Biochemist: The target is a restriction endonuclease type IV Mrr domain-containing protein from Domibacillus.

Its sequence is: MPISLDRLKVPDEFVLTQEEVIEAVTDYFIKHGWTVQIEAASGGHDLVADKQEWNAYIKCKGSRGKRQQEGMVYDNTQLRGNTGDQIEKLIRAQGEAENPSLFIMANPGLDRMKWVVSKLETGLDKLDIIRMWIYPDRTIKWDIPAHLLRIARKLGIEKN

The starting minibinder is: MSRYAKYQAIIIDSPDGSDTVLFPAGSLENLARSLRKYLKRKYGRELSAEAAADLARHLVSLRNGRPEARITFEEFRRLAEEFARR

In silico complex, binder last:
């Protein structure tokens, strides 16, 4: 269930909708030479970027829904559910990908979201899932499994 | 202004929603590569590199000065089949 920002014990540092996350991700990838395909599939937006022979499958979530009342954010149960949905969809993409590919979950870089994802860090690294953290000023921070760092950097990921 | 005005875009309309292909300005090669991958992934249709390039040029010509081109999925499929036979 959504929760009012003023009912959190520690308010979120900022609020980003899924659409704002998608726009920031799209801007980042286009600026680094990728094309981006935004698919308005039921159950969330699917982004597929491509550069040379590589694909990037990106699943984006926000800290509140587009249709939610202003001042409302996802509660912790919804954040965990959204994270689970992202991971399931990325694992499906891993089984279906026909090109060399990266698999990325993109979320607002707020503390509640980072805490949820931090509990999964070792598993996400074993699954080759990259974490992309989005901030209101379009700053991007990355958590990349170590064995993917070299190829990610060659493809423009984690460039300053 | 369109929300895609800072990019070049091809919008493909289906009854259950629209897909958008965004690419860097001035790169028909990037668009062609993306369309080829899109058709194989979404539709199972494999185009040659030459056919995908021809399709990309055609779709960009549909913009006719607009910031983006729109096409129905049915017409997109028909064009892809036509260019595949060339």
């Amino acid at each position: 269930m959504p929760i009012s920002l003023d009912r959190l014990k520690v308010p979120d540092e900022f609020v980003l909708t899924q659409e704002e996350v998608i726009e920031a991700v799209t801007d980042y990838f286009i600026k680094h030479g990728w094309t981006v395909q935004i698919e308005a599939a039921s159950g969330g937006h699917d982004l597929v970027a491509d550069k040379q022979e590589w694909n990037a499958y990106i699943k984006c979530k926000g800290s509140r829904g587009k249709r939610q009342q202003e001042g409302m954010v996802y509660d912790n149960t919804q954040l965990r559910g959204n994270t689970g949905d992202q991971i399931e969809k990325l694992i499906r993409a891993q089984g279906e990908a026909e090109n060399p590919s990266l698999f990325i979950m993109a979320n607002p870089g707020l503390d509640r979201m980072k805490w949820v994802v931090s509990k999964l860090e070792t598993g996400l690294d074993k699954l080759d899932i990259i974490r992309m953290w989005i901030y209101p000023d379009r700053t991007i921070k990355w958590d990349i499994p170590a064995h993917l760092l070299r190829i990610a950097r060659k493809l423009g990921i984690e460039k300053n | 202004m369109s929300r895609y005005a800072k990019y070049q875009a091809i919008i493909i309309d289906s009854p259950d929603g629209s897909d958008t292909v965004l690419f860097p300005a001035g790169s028909l090669e990037n668009l062609a590569r993306s369309l080829r991958k899109y058709l194989k992934r979404k539709y199972g249709r494999e185009l040659s590199a030459e056919a995908a390039a021809d399709l990309a040029r055609h779709l960009v010509s549909l913009r006719n000065g607009r910031p983006e081109a729109r096409i129905t999925f049915e017409e997109f499929r028909r064009l892809a089949e036509e260019f595949a036979r060339r």

Structural biologist: Every structure and change in binding here is predicted rather than measured.

Biochemist: Is changing the binder's lysine 6 to isoleucine a gain-of-affinity substitution?

Structural biologist: No, predicted affinity falls sharply. Lys6 sits in a loop near the target's Arg138, so removing its positive charge might seem to relieve a repulsion. Yet the mutant cannot be placed reliably on the target, and the contacts don't explain why. The starting sequence remains the working design.

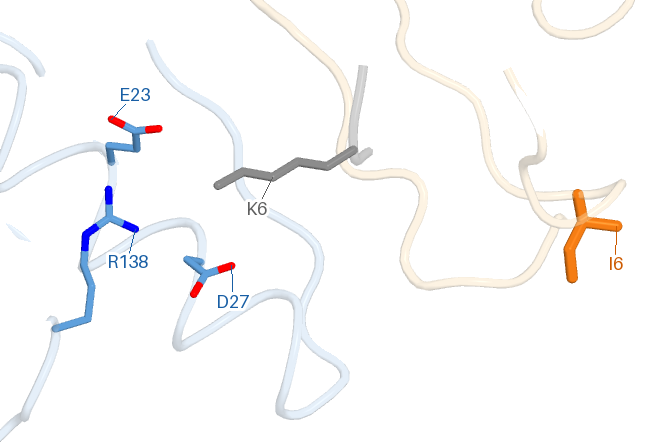
Lysine 6 to isoleucine, overlaid on the earlier pose, with the old side chain gray, the new one orange, and target residues Glu23, Asp27 and Arg138 blue. In every panel, a dashed line is a polar contact in that particular model; the text goes by what most predictions agree on, which may be fewer bonds.

Biochemist: Does phenylalanine 23 to tyrosine favour binding or disfavour it?

Structural biologist: Disfavours it, in the prediction. Phe23, on the binder's second strand, rests against the target's Thr35. Tyrosine adds only a hydroxyl, which may be awkward to accommodate, but the mutant's placement is too uncertain to tell. Phe23 stays.

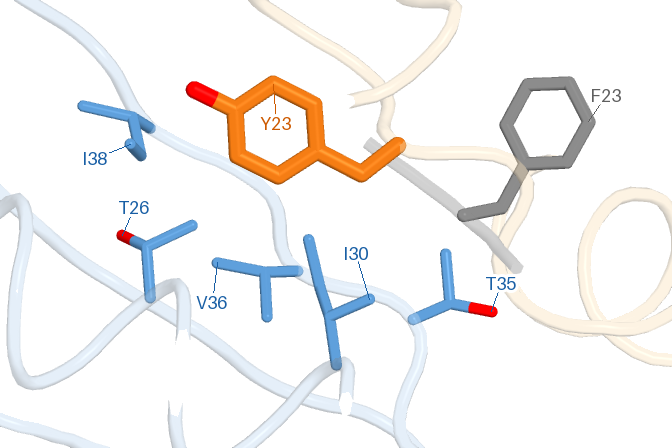
Phenylalanine 23 to tyrosine, with target residues including Thr35, Val36 and Ile38.

Biochemist: Is binding better after leucine 22 to tyrosine together with phenylalanine 23 to tyrosine, or not?

Structural biologist: Not better; predicted binding is about unchanged. Leu22 lies against the target's Ile38 and makes a backbone hydrogen bond with its Val36. Tyr22 keeps both and spreads over the target's Thr26, Ile30 and Val36, while Tyr23 still meets Thr35. The binder's Tyr7 loses its hydrogen bond to target Asp27. Since Tyr23 alone is unfavourable, the broader packing of Tyr22 may compensate for it. Neither is kept.

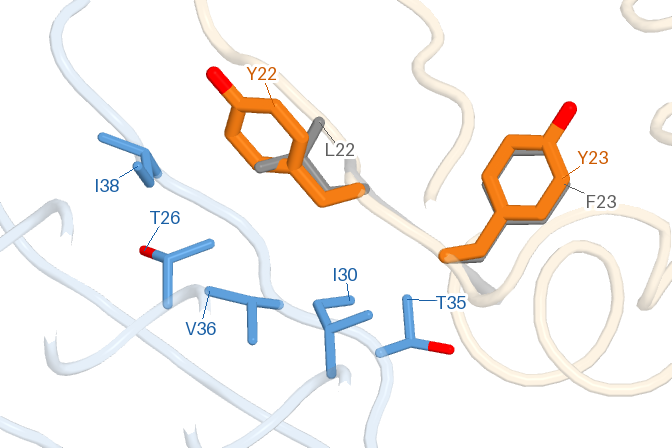
Leucine 22 and phenylalanine 23 each changed to tyrosine, with target Thr26, Ile30, Thr35, Val36 and Ile38.

Biochemist: Does leucine 22 to proline hurt binding?

Structural biologist: Yes, it is predicted to hurt badly, and no dependable bound arrangement emerges. Proline lacks an amide hydrogen and restricts the backbone, so it probably disrupts the strand pairing between Leu22 and the target's Val36. The working design keeps leucine.

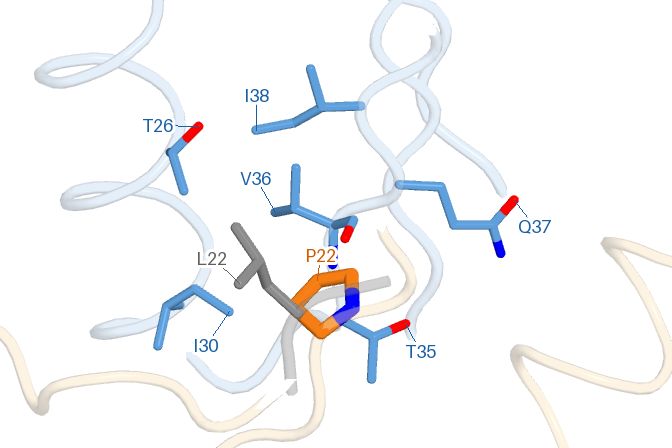
Leucine 22 to proline, overlaid on the earlier pose, with target residues including Val36, Gln37 and Ile38.

Biochemist: I'm worried serine 18 to isoleucine might wreck binding. Should I be?

Structural biologist: To a degree, yes: binding is predicted to worsen. Either residue in this binder loop only grazes the target's Ile38 and Ala40, so the contacts offer no explanation. Ser18 stays.

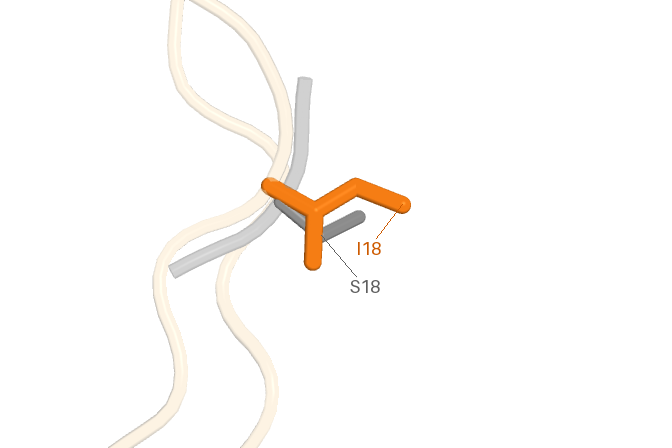
Serine 18 to isoleucine, with no target residue near enough to be drawn.

Biochemist: How does proline 24 to leucine change affinity for the target?

Structural biologist: It is predicted to raise it greatly. Pro24, on the second strand, leans on the target's Ile30, whereas Leu24 forms a backbone hydrogen bond with its Val36. The binder shifts, and the strand pairing slides by two residues: binder Leu22 moves from target Val36 to Ile38, and binder Thr20 from Ile38 to Ala40. The binder's Val21 also replaces its Asp19 against target Glu39.

Removing proline frees a backbone amide, which plausibly allows this longer pairing, so the gain may owe more to the backbone than to leucine's side chain. This mutant becomes the working design.

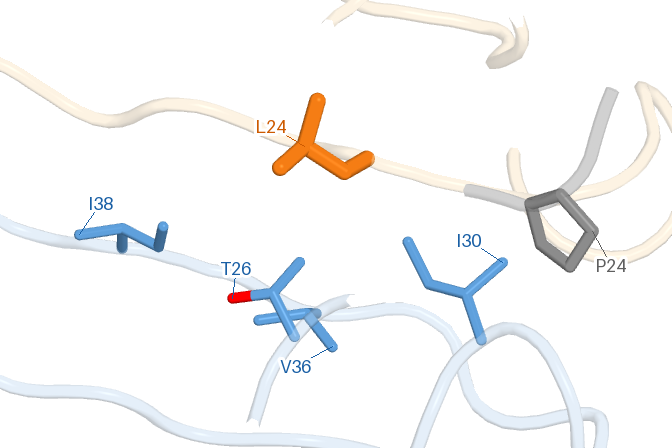
Proline 24 to leucine, with the old binder overlaid on the new pose beside target Thr26, Ile30, Val36 and Ile38.

Biochemist: Do valine 21 to serine and leucine 24 to glycine together give a gain in affinity?

Structural biologist: No, they reduce predicted affinity. Ser21 trades valine's contact with target Glu39 for packing and a hydrogen bond with Gln37, while Gly24 retains the backbone bond to Val36. The binder's first two residues gain contacts, but its Lys6 and Tyr7 let go of target Asp27, and Tyr7 also leaves Ile30. Smaller, more flexible residues may loosen the strand, though I can't separate their effects. Both are dropped.

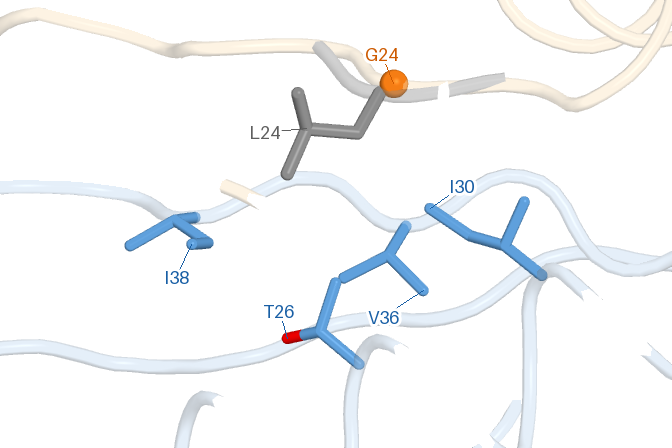
Leucine 24 to glycine, with target Thr26, Ile30, Val36 and Ile38.

Biochemist: Does valine 21 to leucine favour binding or disfavour it?

Structural biologist: Favours it, as modelled. Like valine, Leu21 sits against the target's Glu39, and its longer reach may fit the nonpolar stem of that glutamate better. That is tentative, because no new contact appears. In fact, binder Leu22 loses its packing with target Ile38, and binder Lys37 its salt bridge to target Asp50. Leu21 joins the working design.

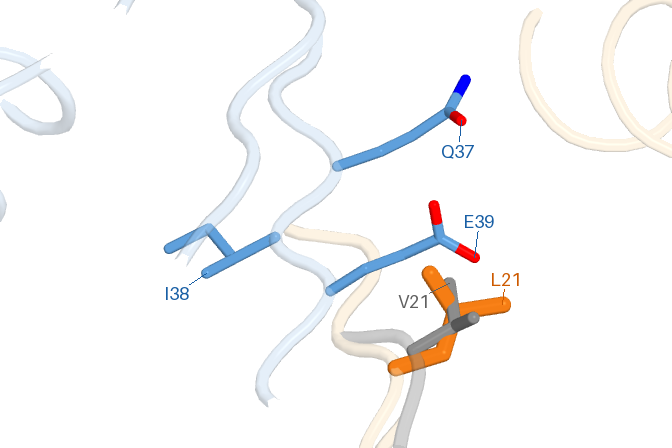
Valine 21 to leucine, with target Gln37, Ile38 and Glu39.

Biochemist: Is binding better after glycine 26 to serine plus arginine 36 to glutamate, or not?

Structural biologist: It's predicted to be much worse. Binder position 26, in a loop, only brushes the target's Ile30 either way, and position 36, in the first helix, has no lasting target contact. Elsewhere, binder Tyr7 and Lys37 lose hydrogen bonds to target Asp27 and Asn55, respectively. The loop may need glycine's flexibility, or the charge reversal may disturb the helix, but neither substitution is isolated. The working design is unchanged.

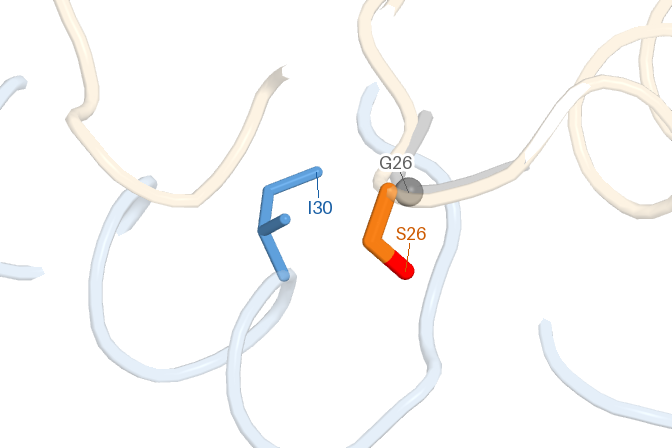
Glycine 26 to serine, with target Ile30.

Biochemist: Does serine 34 to valine hurt binding?

Structural biologist: Yes, the predicted loss is large. Ser34, in the binder's first helix, nestles against the target's Thr35 and hydrogen-bonds to its Gln37 and Asp50. Valine touches Thr35 and Gln37 but makes neither bond. Binder Lys37 regains its salt bridge to Asp50 while losing bonds to the target backbone at Gln52 and Trp54. This polar spot seems to suit a small hydroxyl better than a branched hydrocarbon, and Ser34 stays.

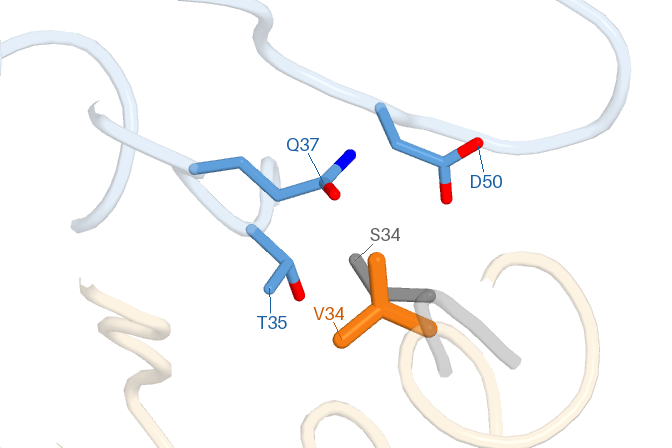
Serine 34 to valine, with target Thr35, Gln37 and Asp50.

Biochemist: Should I worry that threonine 20 to leucine might wreck binding?

Structural biologist: Yes, binding is expected to worsen greatly. The backbone bond to target Ala40 survives, but binder Tyr7 loses target Asp27 and Ile30, with the binder's Ser2 and Tyr4 making contacts there instead. Threonine's branched side chain favours strands and may steady this one, although the local contacts don't account for so large a drop. Thr20 is retained.

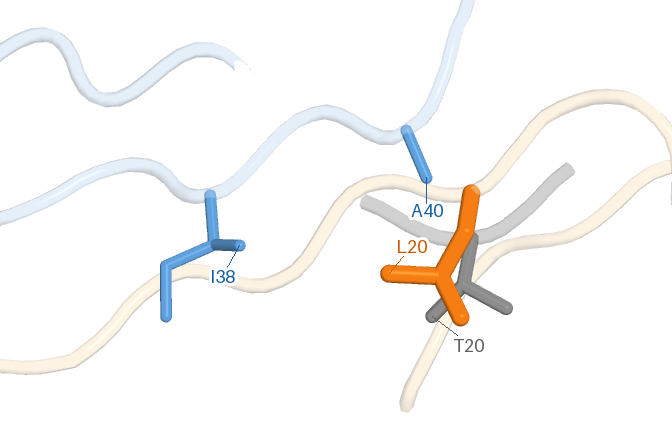
Threonine 20 to leucine, with target Ile38 and Ala40.

Biochemist: How does asparagine 30 to serine change affinity?

Structural biologist: It probably lowers it, going by the prediction. This helix residue bonds to the target's Thr35 through a backbone hydrogen bond, which serine preserves. Binder Lys37, however, loses its packing against target Asp50 and its bond to the Trp54 backbone, so the effect may be indirect. Asn30 stays.

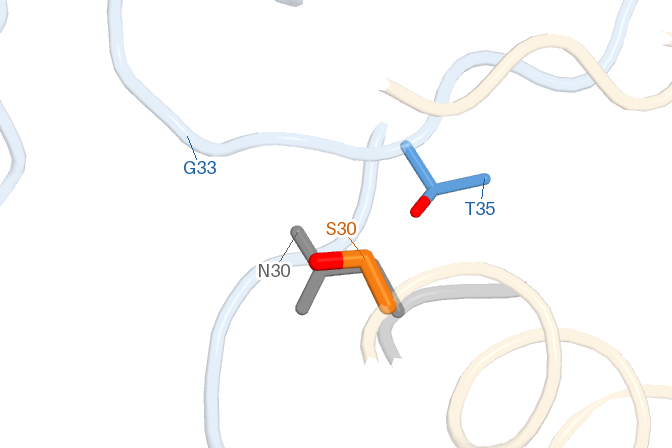
Asparagine 30 to serine, with target Gly33 and Thr35.

Biochemist: Is lysine 42 to serine a gain-of-affinity substitution?

Structural biologist: No, computed affinity is essentially unchanged. Lys42, in the first helix, forms a salt bridge with target Glu39 in the starting design but hardly reaches it in the working design. Serine makes no persistent contact, so apparently little is lost. It isn't carried forward.

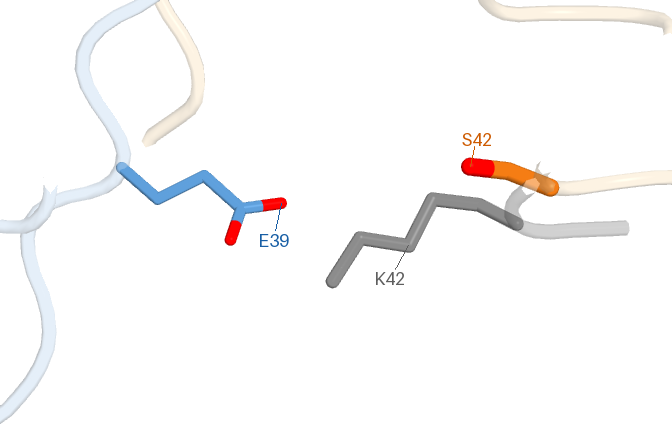
Lysine 42 to serine, with target Glu39.

Biochemist: Does phenylalanine 23 to histidine favour binding or disfavour it?

Structural biologist: It is predicted to disfavour it. Phe23 now lies against the target's Gln37, as does histidine, but binder Arg41 loses its hydrogen bond to Gln37, and binder Lys37 its bond to the target's Trp54 backbone. Together with the tyrosine mutants, this suggests that a more polar ring offers no advantage here. Phenylalanine remains.

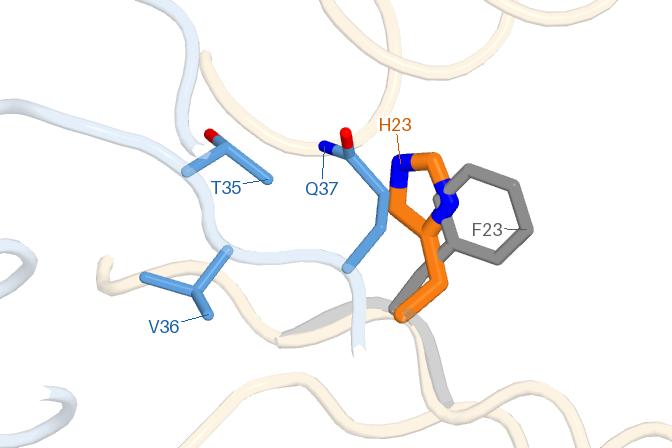
Phenylalanine 23 to histidine, with target Thr35, Val36 and Gln37.

Biochemist: Is binding better after serine 34 to histidine, or not?

Structural biologist: No, modelled binding is far worse. His34 contacts the target's Thr35, Gln37 and Asp50 and still hydrogen-bonds to Gln37, but no longer to Asp50. Binder Leu21 gains contact with Gln37, and binder Lys37 recovers its Asp50 salt bridge but loses its bond to target Asn55. Both valine and histidine add bulk and give up serine's bond to Asp50, which may be their shared problem. Ser34 is kept.

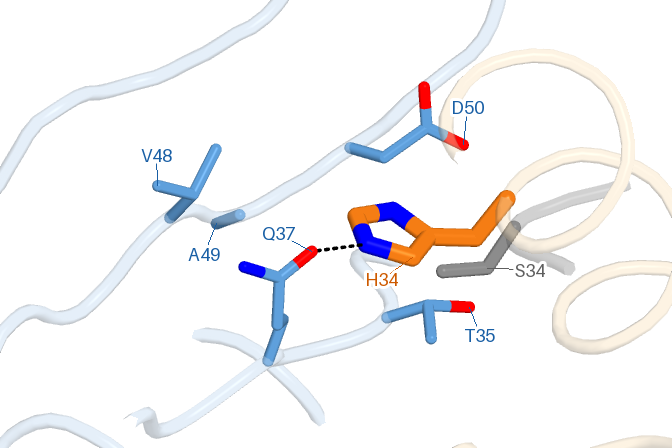
Serine 34 to histidine, with target residues including Thr35, Gln37 and Asp50.

Biochemist: Does isoleucine 10 to phenylalanine with leucine 22 to glutamate hurt binding?

Structural biologist: No, the pair is predicted to help. Position 10, on the binder's first strand, has no stable target contact before or after, and Glu22 keeps leucine's backbone bond with target Ile38. Binder Leu24 now packs against Ile38. Binder Lys37 exchanges packing for a salt bridge at target Asp50 and loses its bond to Trp54, while binder Arg41 loses its bond to Gln37. Those bonds therefore seem dispensable, which weakens them as explanations for earlier losses. Neither substitution can be credited alone, and both are kept.

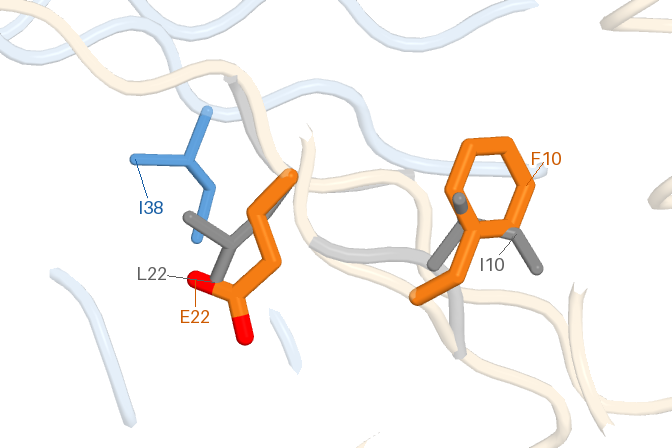
Leucine 22 to glutamate and isoleucine 10 to phenylalanine, with target Ile38.

Biochemist: Which design is best overall?

Structural biologist: The one combining isoleucine 10 to phenylalanine, valine 21 to leucine, leucine 22 to glutamate and proline 24 to leucine. It is predicted to bind far better than the start, with a confidently modelled interface.

Its sequence is: MSRYAKYQAFIIDSPDGSDTLEFLAGSLENLARSLRKYLKRKYGRELSAEAAADLARHLVSLRNGRPEARITFEEFRRLAEEFARR

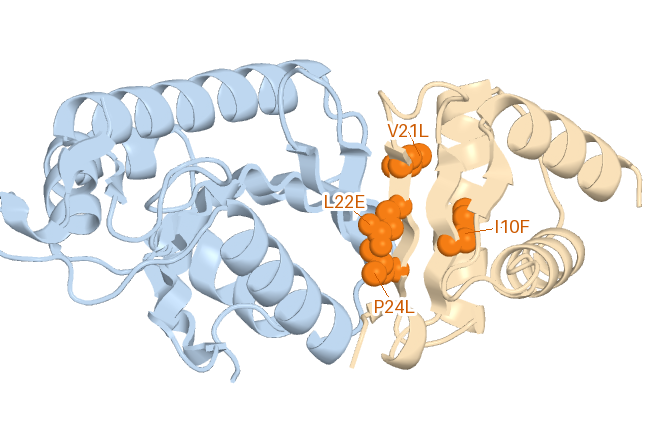
The whole final complex, with the target pale blue, the binder pale orange, and side chains that differ from the start as orange spheres.

Biochemist: What does this target want from a binder?

Structural biologist: The predictions favour a strand whose positions 20, 22 and 24 pair backbone to backbone with the target's Ala40, Ile38 and Val36. Along it, they prefer threonine at 20, leucine at 21 against target Glu39, phenylalanine at 23 against Gln37, and leucine at 24, which offers both a free amide and packing against Ile38. Position 22 seems more tolerant, accepting tyrosine or glutamate alongside other substitutions.

In the binder's helix, they favour small, polar Ser34 bonding to target Gln37 and Asp50, supported by Asn30 at target Thr35 and positively charged Lys37 at Asp50. In the binder's opening loop, Lys6 pairs with target Asp27, while Tyr7 bonds to that aspartate and covers Ile30.

They argue against proline in the pairing strand, extra bulk at 34, a more polar ring alone at 23, and the large aliphatic replacements tried at 6, 18 and 20.